# Fitting a minibinder to a helical face of an RsbRD domain

A histidine sits in the middle of this binding site, among aromatic and charged side chains. It belongs to the target, an RsbT co-antagonist protein RsbRD N-terminal domain-containing protein from a Gemmatimonadota bacterium.

Target sequence: MREICEDLKAHSIEVLAEWERLVREEPWYSLPAEHRIDSLPEVVVGLVEASLCKPQDWDACRQKILAAAAHGQNRRERGIPEWMMFTEYHLLRRAIWTYLVSRWGASDKIVDAIMRIDTAITGATNASMWGYYRVEVEALGKWEEGMDRLIASSPLLGRAEQPPRGEREKS

Starting 65-residue minibinder: MSEKMKKAIETIRKNEAWDLIVIAIGKLSPDPKESRKKTFELKDKAPEMTADELEKLAEELEKKV

Computed backbone of the complex, before any changes:
Amino acid sequence: MREICEDLKAHSIEVLAEWERLVREEPWYSLPAEHRIDSLPEVVVGLVEASLCKPQDWDACRQKILAAAAHGQNRRERGIPEWMMFTEYHLLRRAIWTYLVSRWGASDKIVDAIMRIDTAITGATNASMWGYYRVEVEALGKWEEGMDRLIASSPLLGRAEQPPRGEREKS
Amino acid sequence: MSEKMKKAIETIRKNEAWDLIVIAIGKLSPDPKESRKKTFELKDKAPEMTADELEKLAEELEKKV
Repeated sequence: MREICEDLKAHSIEVLAEWERLVREEPWYSLPAEHRIDSLPEVVVGLVEASLCKPQDWDACRQKILAAAAHGQNRRERGIPEWMMFTEYHLLRRAIWTYLVSRWGASDKIVDAIMRIDTAITGATNASMWGYYRVEVEALGKWEEGMDRLIASSPLLGRAEQPPRGEREKS
Repeated sequence: MSEKMKKAIETIRKNEAWDLIVIAIGKLSPDPKESRKKTFELKDKAPEMTADELEKLAEELEKKV
């Protein structure tokens, strides 16, 4: 599992090249090329590093989720609708799976890595949604509660492989 | 195919279908408040749904887009 995650981190440029290819095939996606990548390299490295984190490293790994929140806030400031940002993460998931299968084959060897990375992508997507609505969430005094919940549902916890899907929390 | 791989495939299919459901709801609902309400209602039920059920729902929503 660690070997696969370190290889993915070292080849994040190839993942983002595939992501760019997929994004260009979406006719409604209109973000200009100079703004598309932006903070995505940091988000990709962060989610891979989060997938490798041990419970004792919790505070440092929490910072990796905060990068995704900043990404969401950036997309809000650029006028990107939230479903289009969700499309970015959907296509990032596909780009990562394409890379892992191409590099390692579709075998049991990659299953643990896929499951941990999938949880990390879900956490990053949720963190980006909180960042997208940061001004509104802070005005309601709920920012810390929301970030604590996102952290609790992330693979960084080492507890429960309980993905955040199915939560009742408002966006 | 191992049971471990079958579980992984089921999880991947569910998360992909969920992404498509959220995207479709956002496209169909010009009011973000209404979009989030619909999304949260489905999010409460989604853990009980199979990948087949989520994919069917995604397909039906996409037809309306």

All structures and binding effects here are computed rather than measured. The binder's helix 1 runs from target Val111 and Met115, past Asp118 and His90, to Trp83, while helix 2 reaches target Tyr133. Each variant mutates the incumbent, the best binder so far.

## Helix 1 along target Met115, Asp118 and His90

Swap in Ala8Val + Leu20Phe and the predicted binding ends up much weaker. In the incumbent, Ala8 rests against target Met115 and Leu20 against target His90. Larger side chains may crowd these spots, but the variant yields no reliable structure to check.

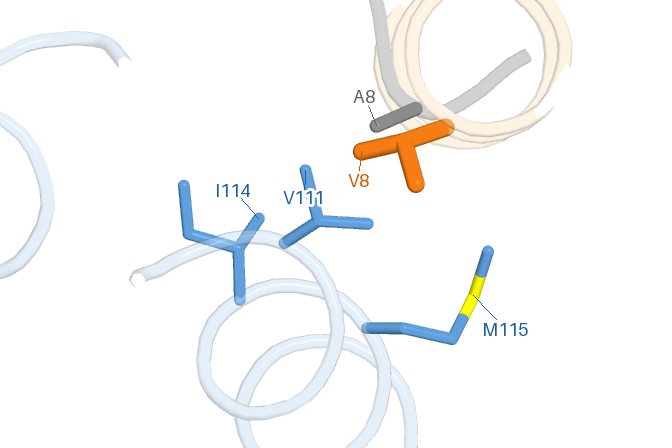
Ala8Val near target Val111, Ile114 and Met115, with the old side chain gray, the new one orange and target residues blue. These views use one predicted model apiece and draw its polar contacts as dashes; the discussion ignores those that don't recur across predictions.

According to the prediction, the Thr11Lys + Ser35Ala variant binds better, and it becomes the incumbent. Lys11 keeps threonine's contact with target Met115 and adds a salt bridge to target Asp118 and a hydrogen bond to target Thr119. Binder position 35 makes no lasting contact either way, so the new charge pair is the likelier cause.

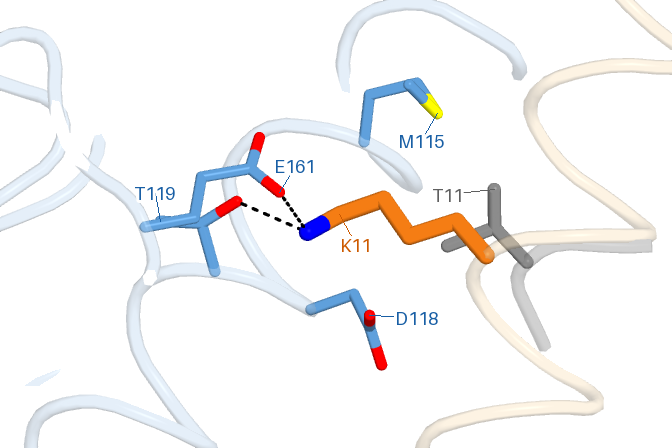
Thr11Lys beside target Met115, Asp118 and Thr119.

It seems that Asn15Glu + Gly26Ile, placed in the incumbent, is unfavorable to predicted binding. Asn15's hydrogen bond to target Asp118 gives way to neighboring negative charges, and the binder shifts. Ile26 gains contact with target Glu82, Trp83 and Phe86, but repulsion may outweigh that, or its bulk may itself displace the helix.

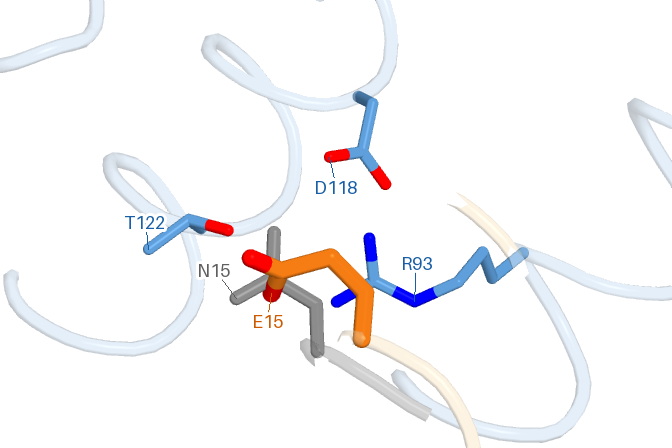
Asn15Glu among target Arg93, Asp118 and Thr122.

With Asn15Tyr + Glu16Leu swapped in, the binder is expected to be much weaker. Asn15 hydrogen-bonds to target Asp118, while Glu16 only grazes target His90, Arg93 and Trp97. Tyrosine may be too large to replace asparagine, though the variant cannot be placed with confidence.

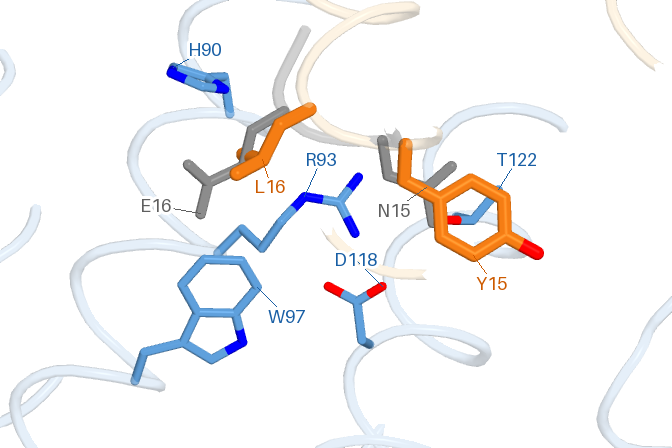
Asn15Tyr + Glu16Leu near target His90, Arg93, Trp97 and Asp118.

The prediction has the Leu20Pro + Phe40His variant binding far worse, with no dependable bound arrangement. Leu20 lies against target His90, whereas Phe40 has no steady partner. Proline lacks the backbone hydrogen that helices use for bonding, so it plausibly distorts helix 1.

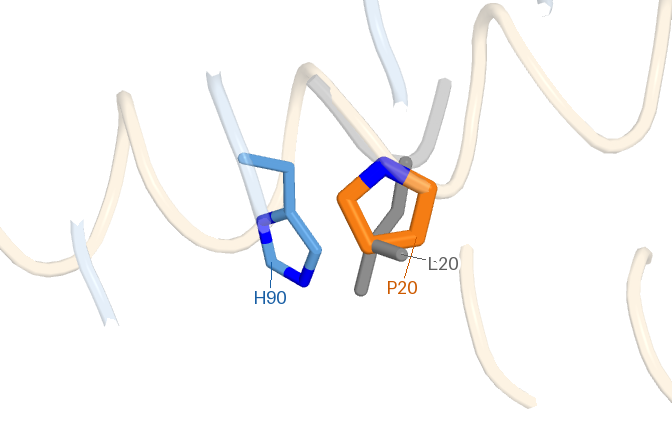
Leu20Pro beside target His90.

## The Phe86 patch and the target surfaces on either side

Ile23Val + Lys43Tyr appears strongly unfavorable to modelled binding. Shortening Ile23 preserves contact with target Phe86 and Thr87 but exchanges target His90 for Trp83. Binder position 43, on helix 2, merely brushes the target before and after. These modest changes do not explain so large a loss.

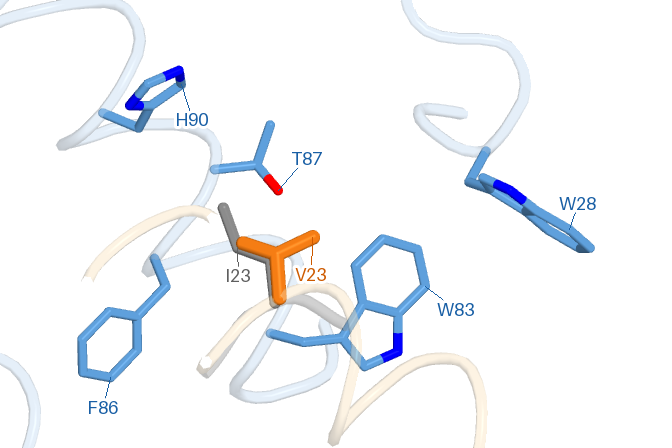
Ile23Val among target Trp83, Phe86, Thr87 and His90.

Introduce Lys11Phe + Ile23Val and the computed binding weakens. Phenylalanine still touches target Met115 and Asp118 but cannot form lysine's salt bridge or hydrogen bond. Val23 again loses target His90, so either mutation could contribute.

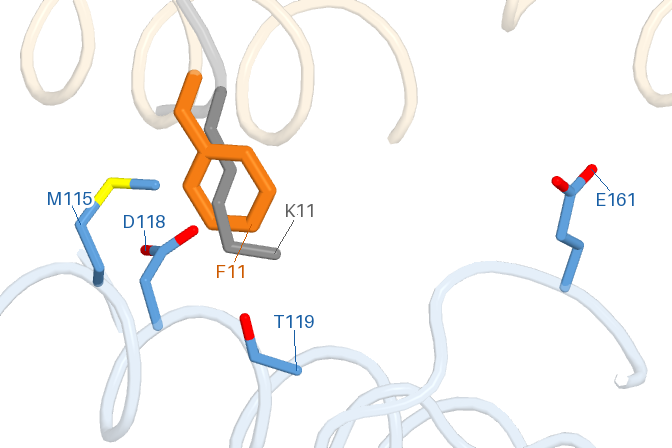
Lys11Phe beside target Met115, Asp118 and Thr119.

By the prediction, the Val22Met + Lys43Arg variant binds about as well as the incumbent, which stays. Methionine leans on target Phe86 as valine does, and binder position 43 trades a glancing contact with target Asn126 for one with Met129. Both mutations preserve side-chain character, which may explain the tolerance.

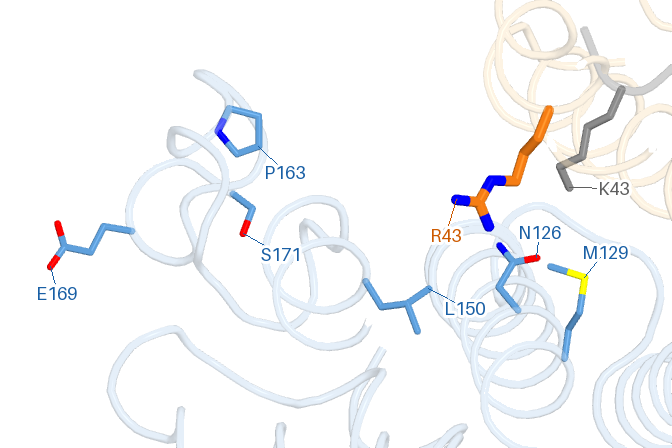
Lys43Arg near target Asn126 and Met129.

Placed in the incumbent, Met5Phe + Arg36Leu seems very damaging to predicted binding. Binder position 5 still meets target Ser107 and Val111, and position 36 still meets target Tyr133, although Lys11 loses some packing against target Asp118. The contacts leave the size of the drop unexplained.

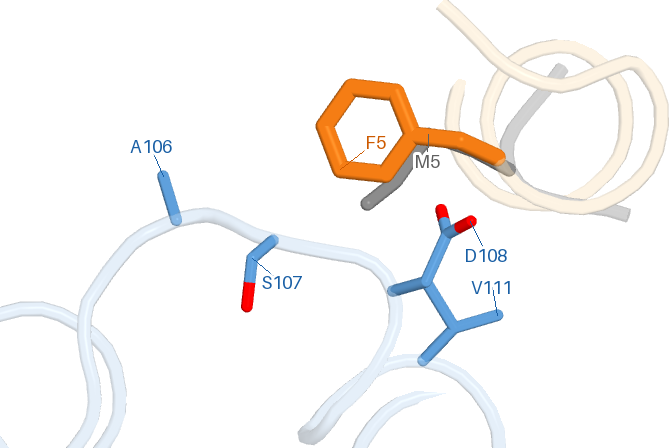
Met5Phe near target Ala106, Ser107 and Val111.

Swap in Lys11Arg + Asp19His and the modelled binder ends up much weaker. Arg11 retains target Met115 and Thr119 but loses the salt bridge to target Asp118. His19 replaces aspartate's salt bridge to target Arg93 with a hydrogen bond and leaves target His90 for Phe86 and Thr125. The binder shifts, and the lost charge pairs probably matter.

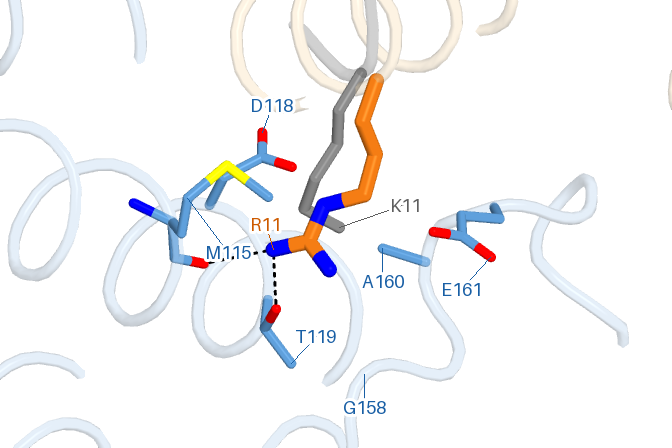
Lys11Arg beside target Met115, Asp118 and Thr119.

According to the prediction, the Ala8Val + Lys11Gly variant binds worse. Val8 touches target Val111 as well as Met115 in a shifted complex, so valine can be accommodated. Glycine gives up lysine's bonds to target Asp118 and Thr119 and tends to loosen helices, making it the likelier liability.

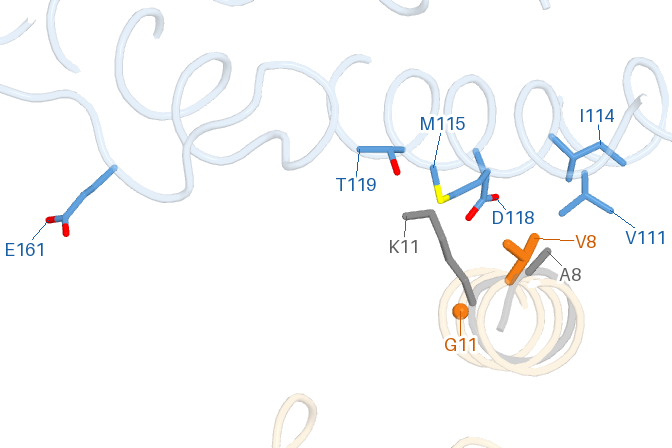
Ala8Val + Lys11Gly along target Val111, Met115 and Asp118.

## Helix 1 against target Trp97 and Arg93

It seems that Ile12Val + Gly26Ala favors predicted binding, and both mutations carry forward. Val12 keeps target Trp97 but releases target Ile114, while Ala26 settles against target Trp83, which glycine hardly reaches. The binder repositions. Alanine's methyl group and preference for helices may help, though neither mutation is tested alone.

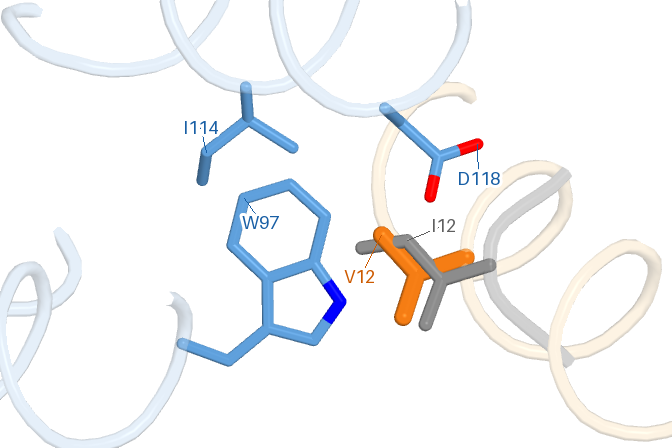
Ile12Val among target Trp97, Ile114 and Asp118.

Put in Asn15Ser + Glu16Leu and the binder comes out stronger in the prediction, becoming the incumbent. Serine preserves the hydrogen bond to target Asp118 and touches target Arg93 as the binder shifts. Leucine packs against target His90 and Arg93, which glutamate only skims. The earlier loss with Asn15Tyr + Glu16Leu therefore probably reflects the tyrosine, although the backgrounds differ.

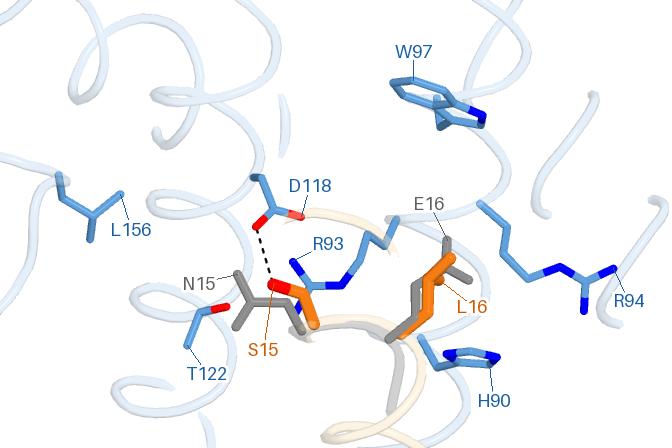
Asn15Ser + Glu16Leu near target His90, Arg93, Arg94 and Asp118.

## Helix 2 at target Tyr133, and the polar contacts of helix 1

The Lys27Leu + Pro32Ile variant is predicted to bind worse. Binder position 27 stays against target Trp83, and position 32, on helix 2, stays against target Tyr133. The hydrophobic replacements find no new partners, and the contacts offer no clear reason for the decline.

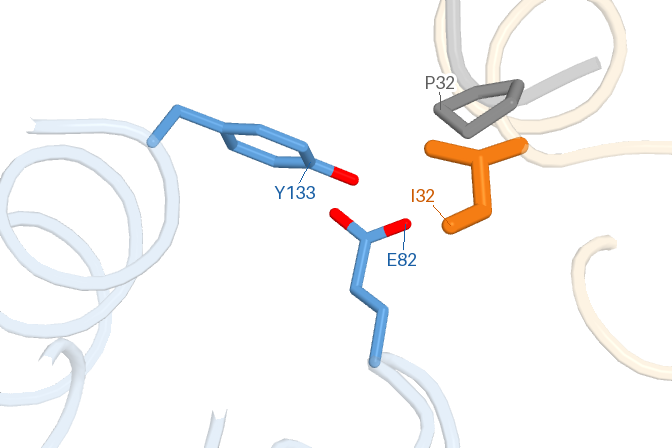
Pro32Ile near target Glu82 and Tyr133.

In the incumbent, Pro32Arg + Arg36Leu appears favorable to computed binding, and the pair is kept. Arg32 takes over Arg36's salt bridge to target Glu82, retains proline's contact with target Tyr133 and hydrogen-bonds to target Tyr132, despite lying against the positive target Arg76. Leu36 leaves target Met129 for Tyr133, Glu136 and Val137. Since Arg36Leu fares badly alongside Met5Phe, its value may depend on the accompanying mutation.

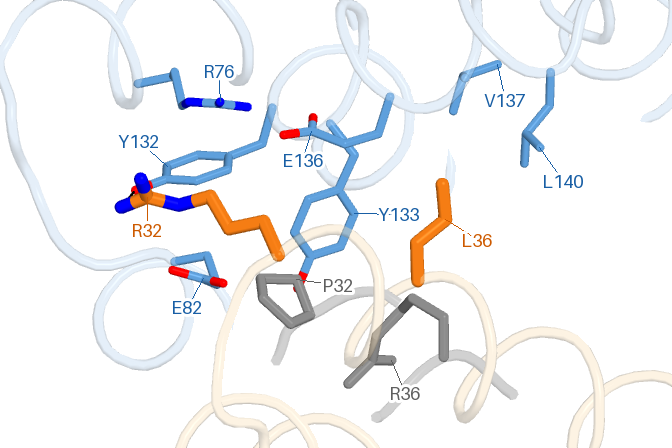
Pro32Arg + Arg36Leu among target Arg76, Glu82, Tyr132, Tyr133 and Val137.

Swap in Asp19Gly + Leu36Phe and the expected binding is far weaker, with no trustworthy placement. Glycine removes the side chain that bonds to target His90 and Arg93, while phenylalanine may overfill leucine's spot by target Tyr133 and Val137. Either could be responsible.

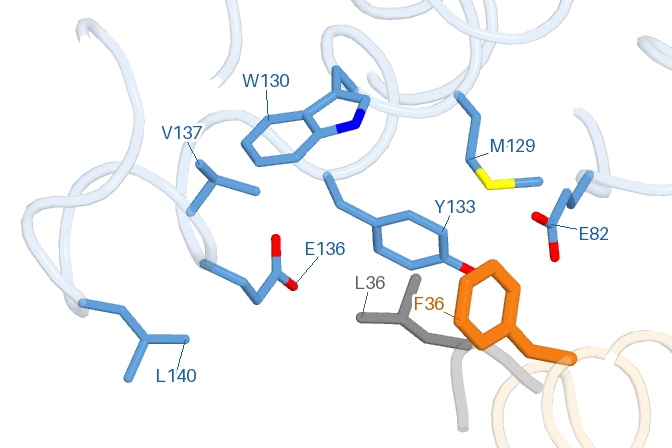
Leu36Phe near target Tyr133, Glu136 and Val137.

According to the prediction, the Arg32Gln + Lys43Arg variant binds far worse. Gln32 holds only target Tyr133, losing the bonds to target Glu82 and Tyr132. Binder position 43 loses just a faint touch on target Asn126. Lys43Arg is tolerated alongside Val22Met, which points to Arg32Gln as the main cost.

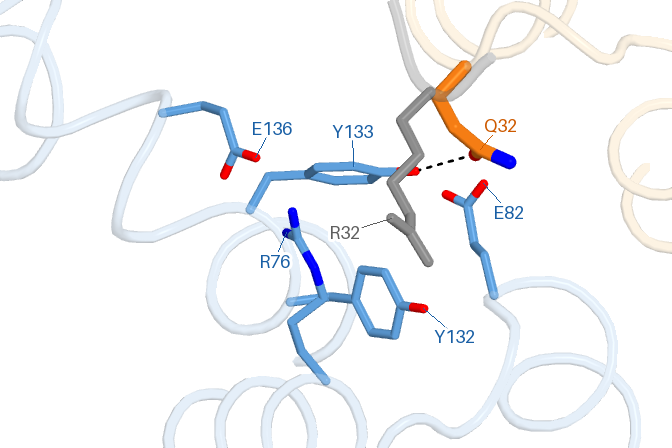
Arg32Gln among target Arg76, Glu82, Tyr132 and Tyr133.

Ser15Arg + Lys43Asn seems strongly unfavorable to predicted binding. Arg15 forms a salt bridge with target Asp118 in place of serine's hydrogen bond, but binder Lys11 loses its bonds to target Asp118 and Thr119. Asn43 has no steady contact, where lysine grazes target Asn126. The long arginine apparently competes with Lys11 for the same carboxylate.

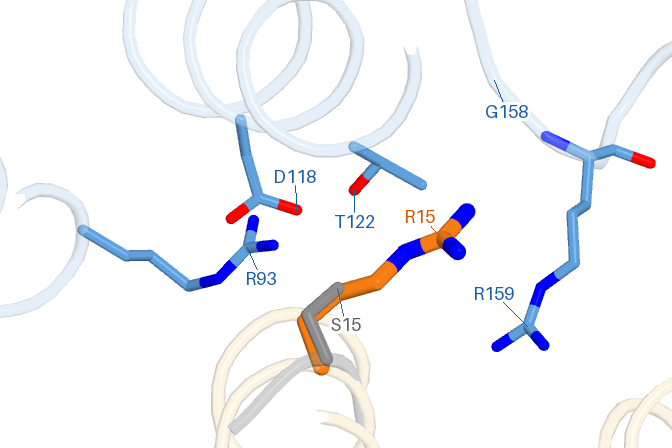
Ser15Arg among target Arg93, Asp118 and Thr122.

## The whole interface

The best design overall carries Thr11Lys + Ile12Val + Asn15Ser + Glu16Leu + Gly26Ala + Pro32Arg + Ser35Ala + Arg36Leu and is predicted to bind far better than the start.

Final sequence: MSEKMKKAIEKVRKSLAWDLIVIAIAKLSPDRKEALKKTFELKDKAPEMTADELEKLAEELEKKV

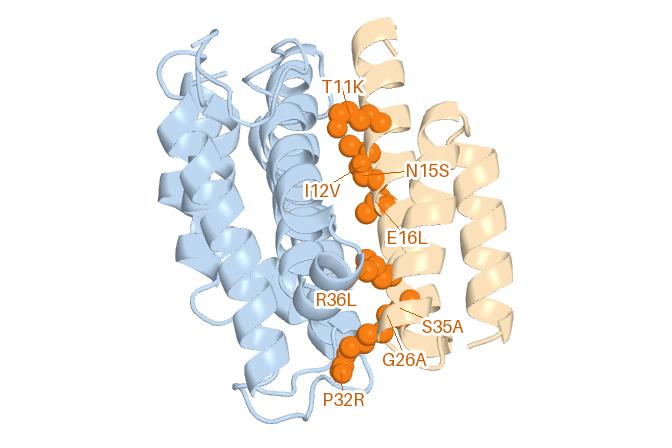
The final complex, with the target pale blue, the binder pale orange and side chains that differ from the start as orange spheres.

The predictions favor a binder with complementary charges spaced along the site: Lys11 for target Asp118, Asp19 for target Arg93 and His90, and Arg32 for target Glu82. At binder position 15, they prefer a small, neutral hydrogen-bond donor that shares target Asp118 with the lysine.

Around these, they favor small to medium nonpolar side chains: Val12 on target Trp97, Leu16 and Leu20 on target His90, Ile23 on target Phe86, Ala26 on target Trp83, and Leu36 on target Tyr133 and Val137.

Because the mutations come in pairs, each preference is an inference. With that caution, the predictions argue against bulk or charge at binder position 15, proline or an aromatic ring at 20, shortening Ile23, and giving up the salt bridges at 11, 19 and 32.